# Side-chain replacements in a minibinder against a fungal hydrophobin

A surface built mostly of loops, with apolar side chains interspersed among charged ones, poses a mixed chemical problem: a binder must cover the oily parts without stranding polar groups away from water. The target here, a hydrophobin from Sordariomycetes, presented such a site to a 79-residue minibinder. All structures and binding outcomes below were predicted by computation, and none came from an assay.

Target sequence: MRYSILILAPTIVLGQIFSSAGEPATGPLCCNRGVVDTSGTCKSLNLNAYACESIRSNSAKAVAGDPDSKSGCDNGVFELFPVGRDVKAFVPNSGDTIKLGPSSLGDAFTAFIGCAD

Starting binder sequence: LSAEEKAQLFLKEIKEDLEVYLIEGYPIGDSLRFGRKKAKIFLDEEKVKIILKYIDEVEKSSNISKEIEKFIKVVEELQ

The two are predicted to dock like this:
């Protein structure tokens, strides 16, 4: 039997595993409190730049696009994406470019840059 | 995580928020609001007073960027 176990073990360099927070998307999403957007995309739209997740928006239940903290964005458990926002645009190709974490619960994510008020 | 580790994560978080403001100039209000809440949860009483003082100073300031530069240095001292 001649096969190499193709395990991409080198992907864990710092001992912190980052999970993807989803592809860029618009709509009601959970976001952080602000991020640097070196592209200037959000500023050119007269909007602010935030790191956002879209994992939940990819399912009927994850259309949790209730930006209110009562929907779970702002409950300590989601320390990395605590603010519900109406994401109006996103920085093209920004998926997985922002690293957030670890949270106090040990969670870490890569995120995209959303533009919102 | 231990109490000290949680405190250090909070201090790192608020410092990063302040640094993002200096670069982007976005509204800082969410960072200050969550900073007040989390300081009371994760820091000892003496450090809480310091963090709340500097949040108040930023909110009162006519030169927010300069006050935020001072706040960053204070956060570094607490780390």
């Amino acid at each position: 039997m001649r096969y190499s176990i193709l395990i991409l073990a080198p992907t864990i360099v710092l001992g912190q595993i980052f999970s993807s927070a989803g592809e860029p998307a618009t709509g009601p999403l959970c976001c952080n409190r602000g991020v640097v957007d070196t592209s200037g995309t959000c500023k050119s739209l007269n909007l602010n730049a935030y790191a956002c997740e879209s994992i939940r928006s990819n399912s009927a239940k994850a259309v949790a696009g209730d930006p209110d903290s009562k929907s779970g964005c702002d409950n300590g458990v989601f320390e990395l994406f605590p603010v519900g926002r109406d994401v109006k645009a996103f920085v093209p190709n920004s998926g997985d470019t922002i690293k957030l974490g670890p949270s106090s619960l040990g969670d870490a994510f890569t995120a995209f840059i959303g533009c919102a008020d | 995580l231990s109490a000290e580790e949680k405190a250090q994560l909070f201090l790192k978080e608020i410092k990063e928020d302040l640094e993002v403001y200096l670069i982007e100039g976005y509204p800082i209000g969410d960072s200050l609001r969550f900073g007040r809440k989390k300081a009371k949860i994760f820091l000892d009483e003496e450090k809480v007073k310091i963090i709340l003082k500097y949040i108040d100073e930023v909110e009162k300031s006519s030169n927010i960027s300069k006050e935020i530069e001072k706040f960053i240095k204070v956060v570094e001292e607490l780390q």

Each round modified the best design so far, the incumbent, and was judged against it. The starting design could not be placed reliably on the target.

## 1. Valine 20 to serine

Replacing valine 20 with serine in the binder's first helix was predicted to be deleterious. A small hydroxyl-bearing side chain displaced a branched apolar one, but neither design had a dependable binding mode to explain the loss.

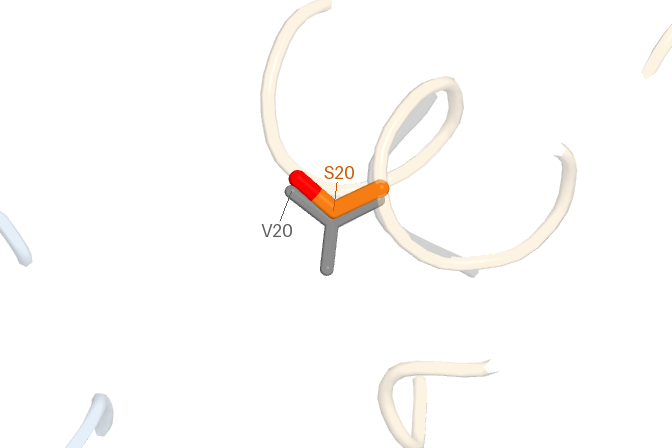
Valine 20 (old, gray) to serine (new, orange), with the old binder superposed on the new pose and no target residue (blue in other close-ups) near enough to draw. Here and below, any dashes link polar atoms that lie close in one sampled model; the text counts only contacts that most of the models share.

## 2. Glutamate 24 to serine

Glutamate 24 to serine came out behind in the prediction. The first helix lost a negative charge, and the binder's placement remained uncertain.

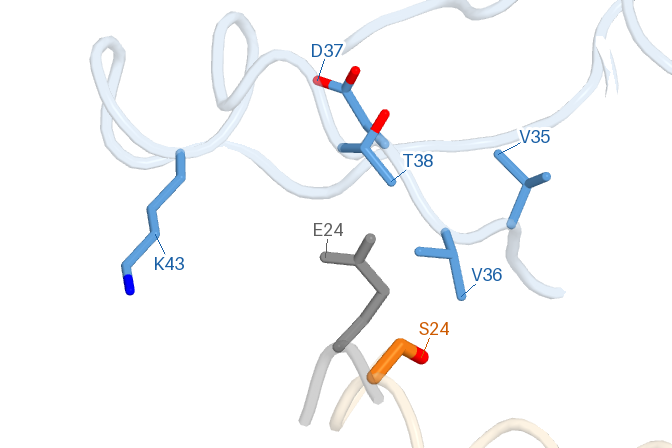
Glutamate 24 to serine, with target Val35, Val36, Asp37, Thr38 and Lys43.

## 3. Leucine 9 to tyrosine

The prediction put leucine 9 to tyrosine behind the incumbent. This larger, aromatic side chain on the first helix yielded no trustworthy contacts to interpret.

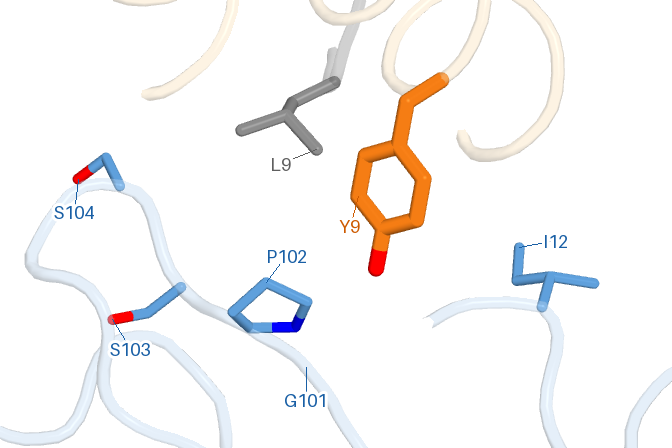
Leucine 9 to tyrosine, with target Ile12 and Gly101 through Ser104.

## 4. Isoleucine 23 to tryptophan

Isoleucine 23 to tryptophan was predicted to be deleterious. Extra hydrophobic bulk late in the first helix left the binding mode unresolved.

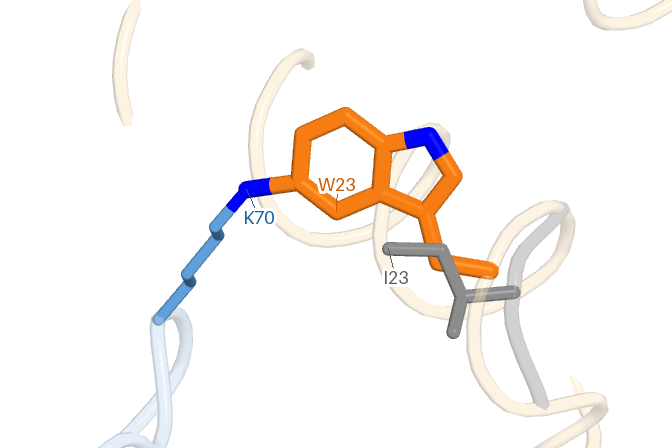
Isoleucine 23 to tryptophan near target Lys70, with the old binder superposed on the new pose.

## 5. Glycine 35 to alanine

Glycine 35 to alanine, in the binder's second helix, was predicted to be neutral and was not kept. Alanine generally suits helices better than glycine, but the complex stayed ill defined.

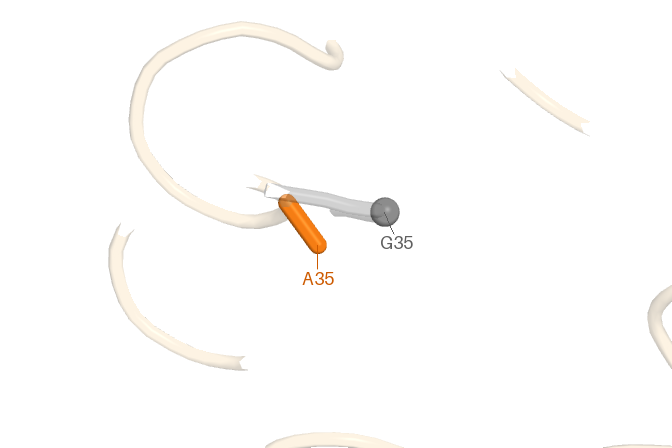
Glycine 35 to alanine, with no target residue in drawing range.

## 6. Phenylalanine 34 to threonine

With phenylalanine 34 changed to threonine, the design came out behind in the prediction. The second helix lost an aromatic ring, though without a reliable complex no contact could be blamed.

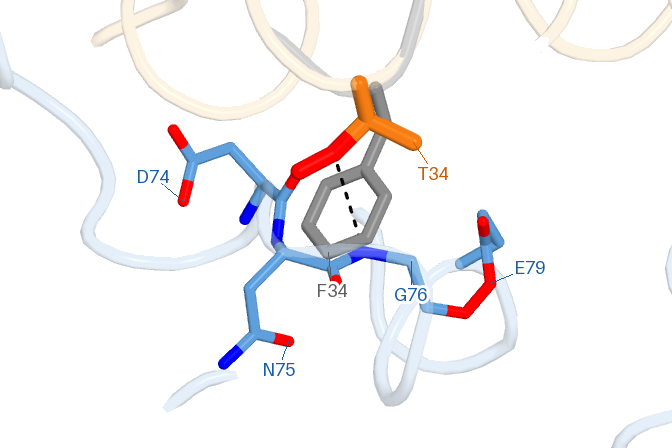
Phenylalanine 34 to threonine near target Asp74, Asn75, Gly76 and Glu79, with the old binder superposed on the new pose.

## 7. Glycine 29 to serine

Glycine 29 to serine came out ahead in the prediction and was carried forward. The binder now adopted a credible pose, yet its Ser29 made no consistent contact with the target. The effect may have been indirect, perhaps through reduced backbone freedom in the second helix.

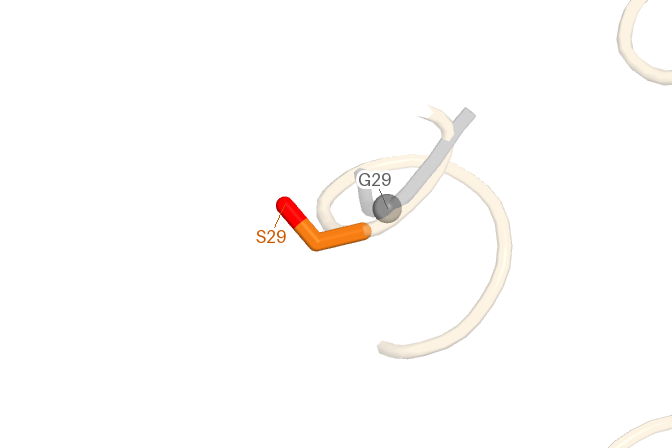
Glycine 29 to serine, with no target residue near enough to show.

## 8. Aspartate 17 to glutamine

Aspartate 17 to glutamine was predicted to be strongly deleterious. In the incumbent, Asp17 on the first helix lay against target Arg33 and formed a salt bridge with it. Glutamine can hydrogen-bond but carries no charge, and losing the ion pair plausibly explained why the variant had no settled pose.

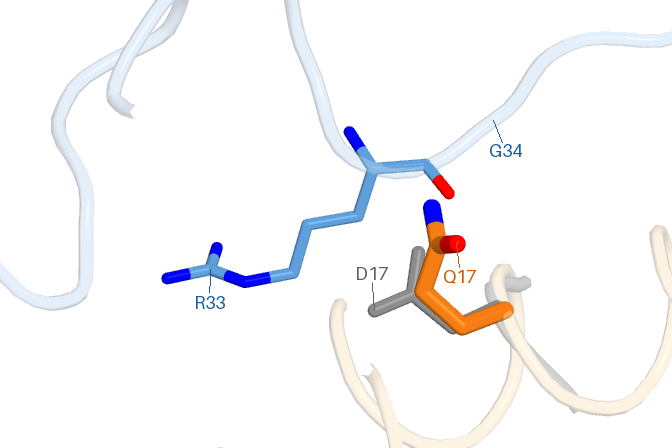
Aspartate 17 to glutamine, with target Arg33 and Gly34.

## 9. Serine 31 to isoleucine and isoleucine 41 to valine

Together, serine 31 to isoleucine and isoleucine 41 to valine came out far ahead in the prediction, and both second-helix replacements were kept. Binder position 31 only grazed target Arg33, before and after. Binder Ile41 had scarcely reached target Val77, whereas the smaller Val41 rested against both Val77 and Phe78.

Elsewhere, binder Leu9 gained contact with target Ser104, and binder Tyr26 with target Ala49. The helices may have seated better overall, but this round could not apportion the credit between the replacements.

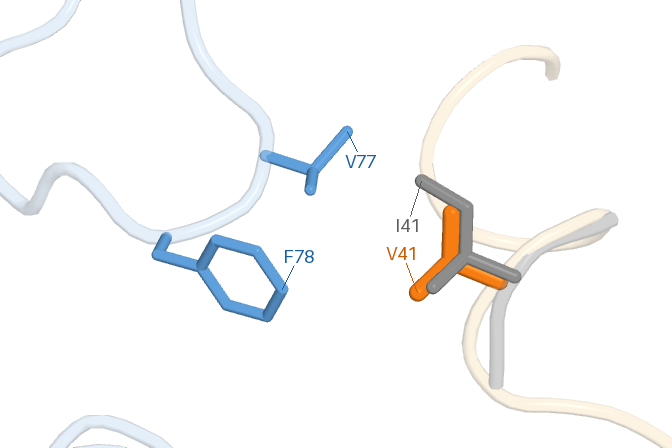
Isoleucine 41 to valine, with target Val77 and Phe78.

## 10. Glutamate 24 to tyrosine

Glutamate 24 to tyrosine fell far behind in the prediction. Binder Glu24 had leaned on target Val36 and hydrogen-bonded to the backbone of target Asp37. The bulky phenol probably could not reproduce that geometry, and the pose became unreliable.

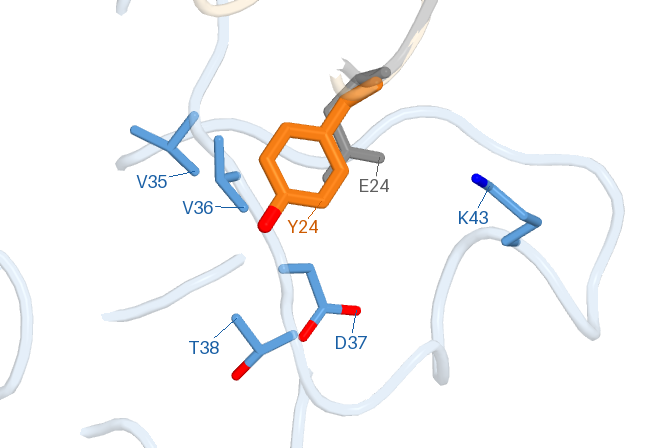
Glutamate 24 to tyrosine, superposed on the incumbent's pose, with target Val35 through Thr38 and Lys43.

## 11. Proline 27 to threonine

A strongly deleterious effect was predicted for proline 27 to threonine. Pro27, in the loop between the binder's helices, only brushed target Asn48, which hardly accounted for the loss of a defined complex. Its ring may instead have held the turn in shape.

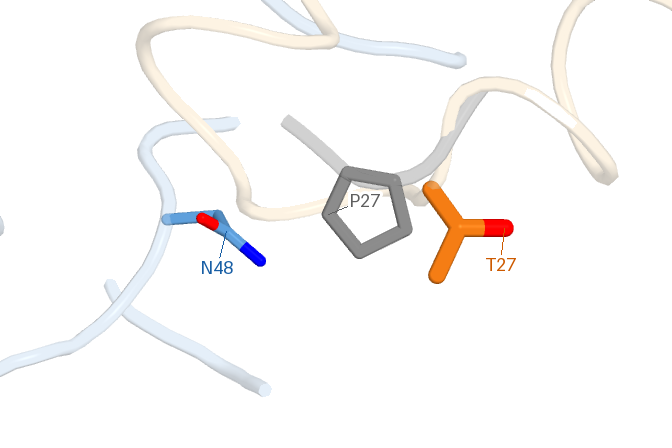
Proline 27 to threonine, superposed on the incumbent's pose, with target Asn48.

## 12. Aspartate 30 to glutamate

Aspartate 30 to glutamate came out far behind in the prediction. On the binder's second helix, Asp30 had touched target Val83 and formed a salt bridge with target Arg85. Glutamate kept the charge and added just one methylene, yet the variant could not be placed with confidence, suggesting that reach mattered here.

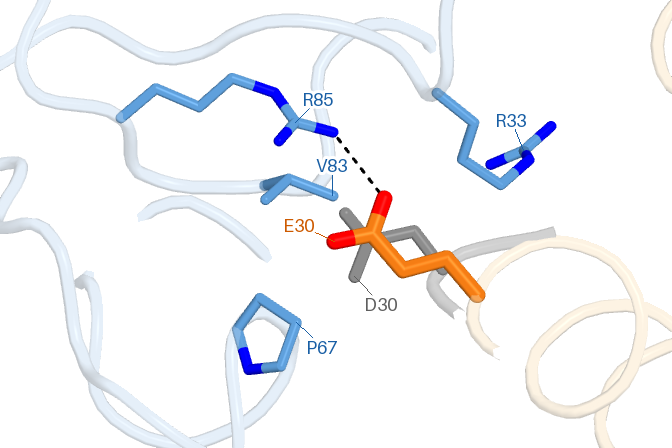
Aspartate 30 to glutamate, with target Arg33, Pro67, Val83 and Arg85.

## 13. Tyrosine 26 to proline

Tyrosine 26 to proline was predicted to be beneficial and entered the incumbent. Binder Tyr26 had contacted target Gly34, Asn48 and Ala49, with hydrogen bonds to the target backbone at Val35 and Ala49. Proline retained only the Gly34 contact, while neighbouring binder Pro27 gained one with target Tyr50. Binder Leu9, Asp30 and Val41 parted from target Ser104, Val83 and Phe78, respectively.

The design thus advanced while shedding contacts. A stiffer loop, presenting a proline ring to the target's aromatic Tyr50, may have outweighed those losses.

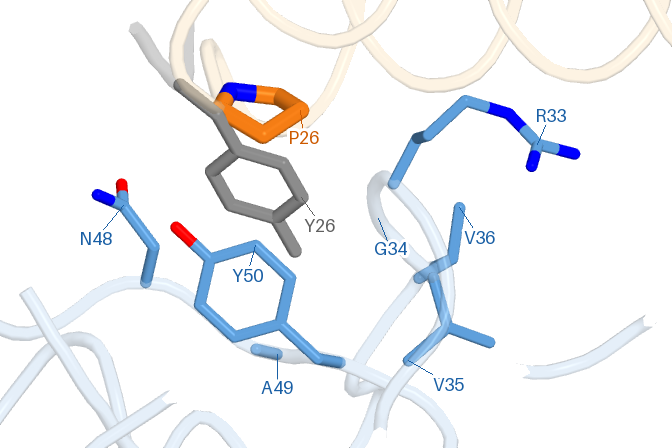
Tyrosine 26 to proline, with target Arg33 through Val36 and Asn48 through Tyr50.

## 14. Valine 20 to serine

Tried again on this incumbent, valine 20 to serine was predicted to be strongly deleterious. Binder Val20 had nestled against target Gly34 and Val35, and with serine no dependable pose remained. The smaller, polar side chain was probably a poor partner for this apolar patch.

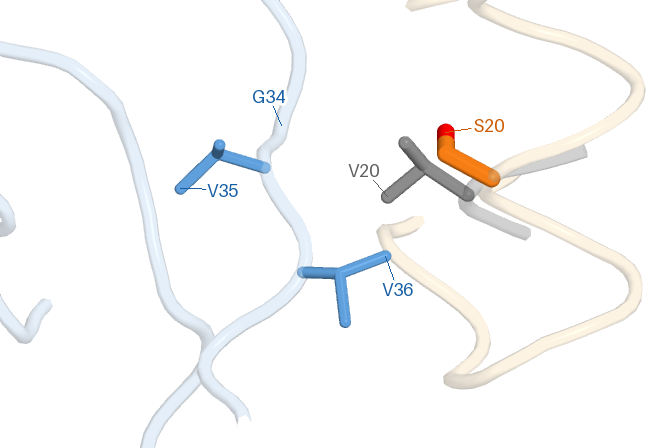
Valine 20 to serine, with target Gly34, Val35 and Val36.

## 15. Valine 20 to histidine

The prediction placed valine 20 to histidine far behind. Where valine had covered target Gly34 and Val35, histidine hydrogen-bonded to the Gly34 backbone and touched Val35 and Val36. These contacts apparently did not repay the cost of accommodating a larger, polar ring. Taken with serine, the result suggested a preference for a compact hydrophobic residue.

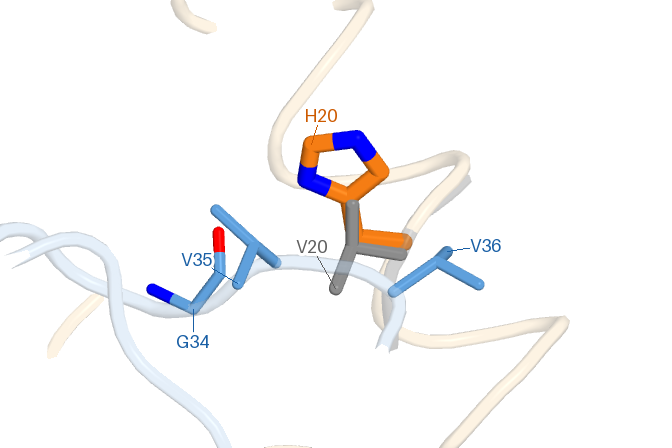
Valine 20 to histidine, with target Gly34, Val35 and Val36.

## 16. Arginine 33 to phenylalanine

Changing the binder's arginine 33 to phenylalanine was predicted to be neutral, and the incumbent stood. The arginine had rested on target Pro67, whereas phenylalanine found no lasting partner, so that contact appeared dispensable.

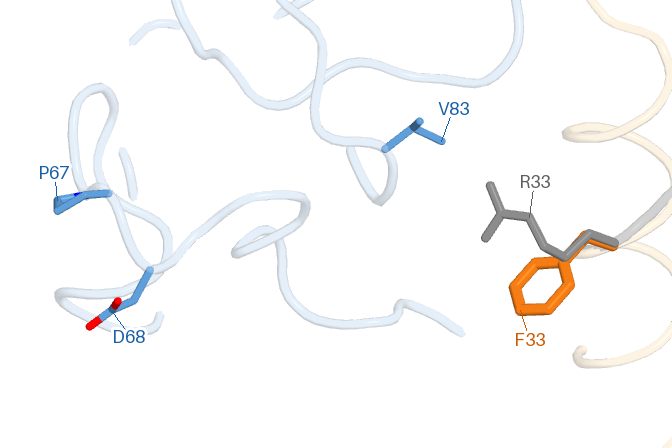
Binder arginine 33 to phenylalanine, with target Pro67, Asp68 and Val83.

## 17. Aspartate 30 to tyrosine

Aspartate 30 to tyrosine came out far behind in the prediction. In this incumbent, Asp30 lay against target Arg33 while still pairing with target Arg85. Tyrosine removed the charge, added bulk and left the pose uncertain. Alongside the glutamate result, this pointed to a need for a short acidic side chain.

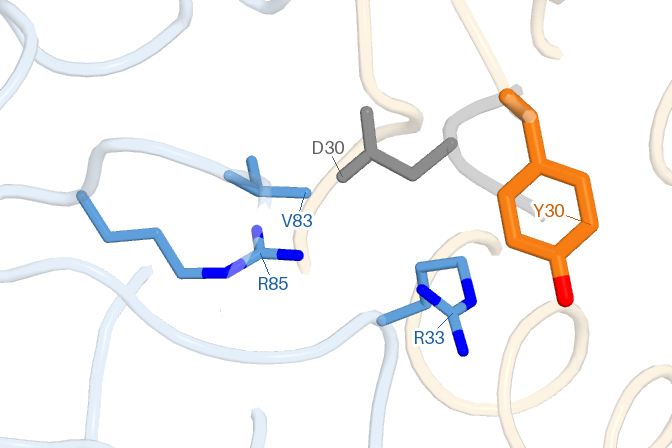
Aspartate 30 to tyrosine, superposed on the incumbent's pose, with target Arg33, Val83 and Arg85.

## 18. Serine 29 to glycine and valine 41 to isoleucine

The double reversion, serine 29 to glycine and valine 41 to isoleucine, came out about level in the prediction and was not adopted. Neither position consistently touched the target before or after, although binder Leu9 gained contact with target Pro102.

Unless the reversions offset each other, Ser29 was no longer needed, and Val41 was similarly dispensable. This hinted that binder Ile31 mattered in round 9, though it was never tested alone and its marginal contact offered no explanation.

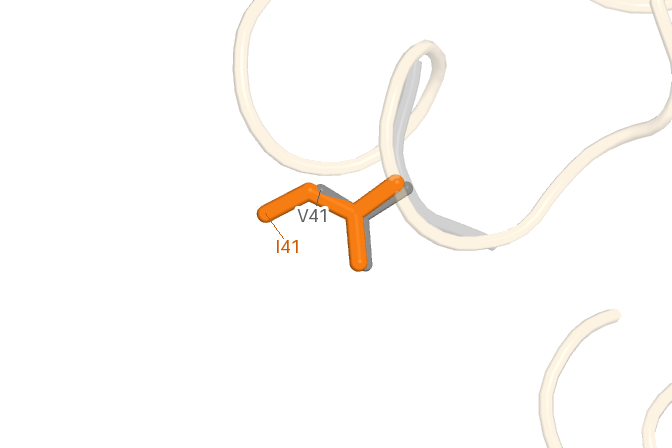
Valine 41 to isoleucine, with no target residue in drawing range.

## The final design and what the target favored

The best design was the incumbent from round 13, which came out far ahead of the start in the prediction and had a confidently modelled interface. It carried tyrosine 26 to proline, glycine 29 to serine, serine 31 to isoleucine and isoleucine 41 to valine.

Final binder sequence: LSAEEKAQLFLKEIKEDLEVYLIEGPPISDILRFGRKKAKVFLDEEKVKIILKYIDEVEKSSNISKEIEKFIKVVEELQ

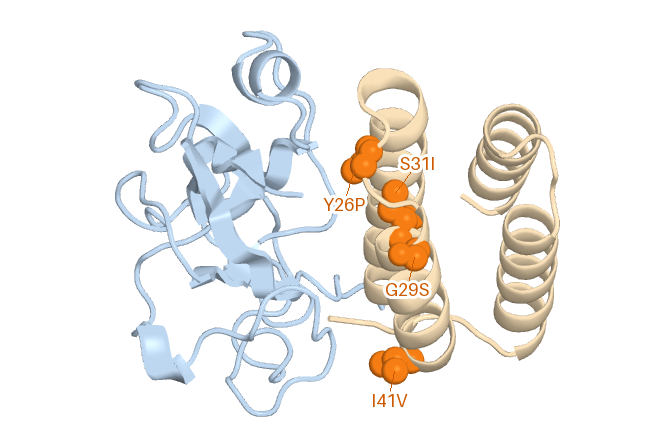
The final complex, with the target pale blue, the binder pale orange and side chains that differ from the start as orange spheres.

The predictions favored acidic side chains facing the target's arginines: binder Asp17 paired with target Arg33, as did the untested Glu13, and the short binder Asp30 paired with target Arg85. Along the target loop from Gly34 to Asp37, they favored a compact hydrophobic residue at binder position 20 and a glutamate able to hydrogen-bond to backbone at 24. Prolines were preferred at binder positions 26 and 27, beside target Gly34, Asn48 and Tyr50, and isoleucine was tentatively preferred at 31.

Other modelled contacts were less well tested. Binder Ile23 met target Val36, and binder Phe34 lay among target Arg33, Asp74, Pro82 and Val83. Replacing either was predicted to be deleterious, but both were tried only before a reliable pose existed. Binder Lys37 formed a salt bridge with target Asp74, while binder Lys38 sat near the like charge of target Arg33; neither lysine was varied.

The predictions disfavored neutralizing binder position 17, lengthening 30, putting tyrosine at 24 or 30, making 20 polar, or giving up the proline at 27. Overall, they favored matched charges, closely fitted side chains and what was probably a firmer turn over simply adding contacts.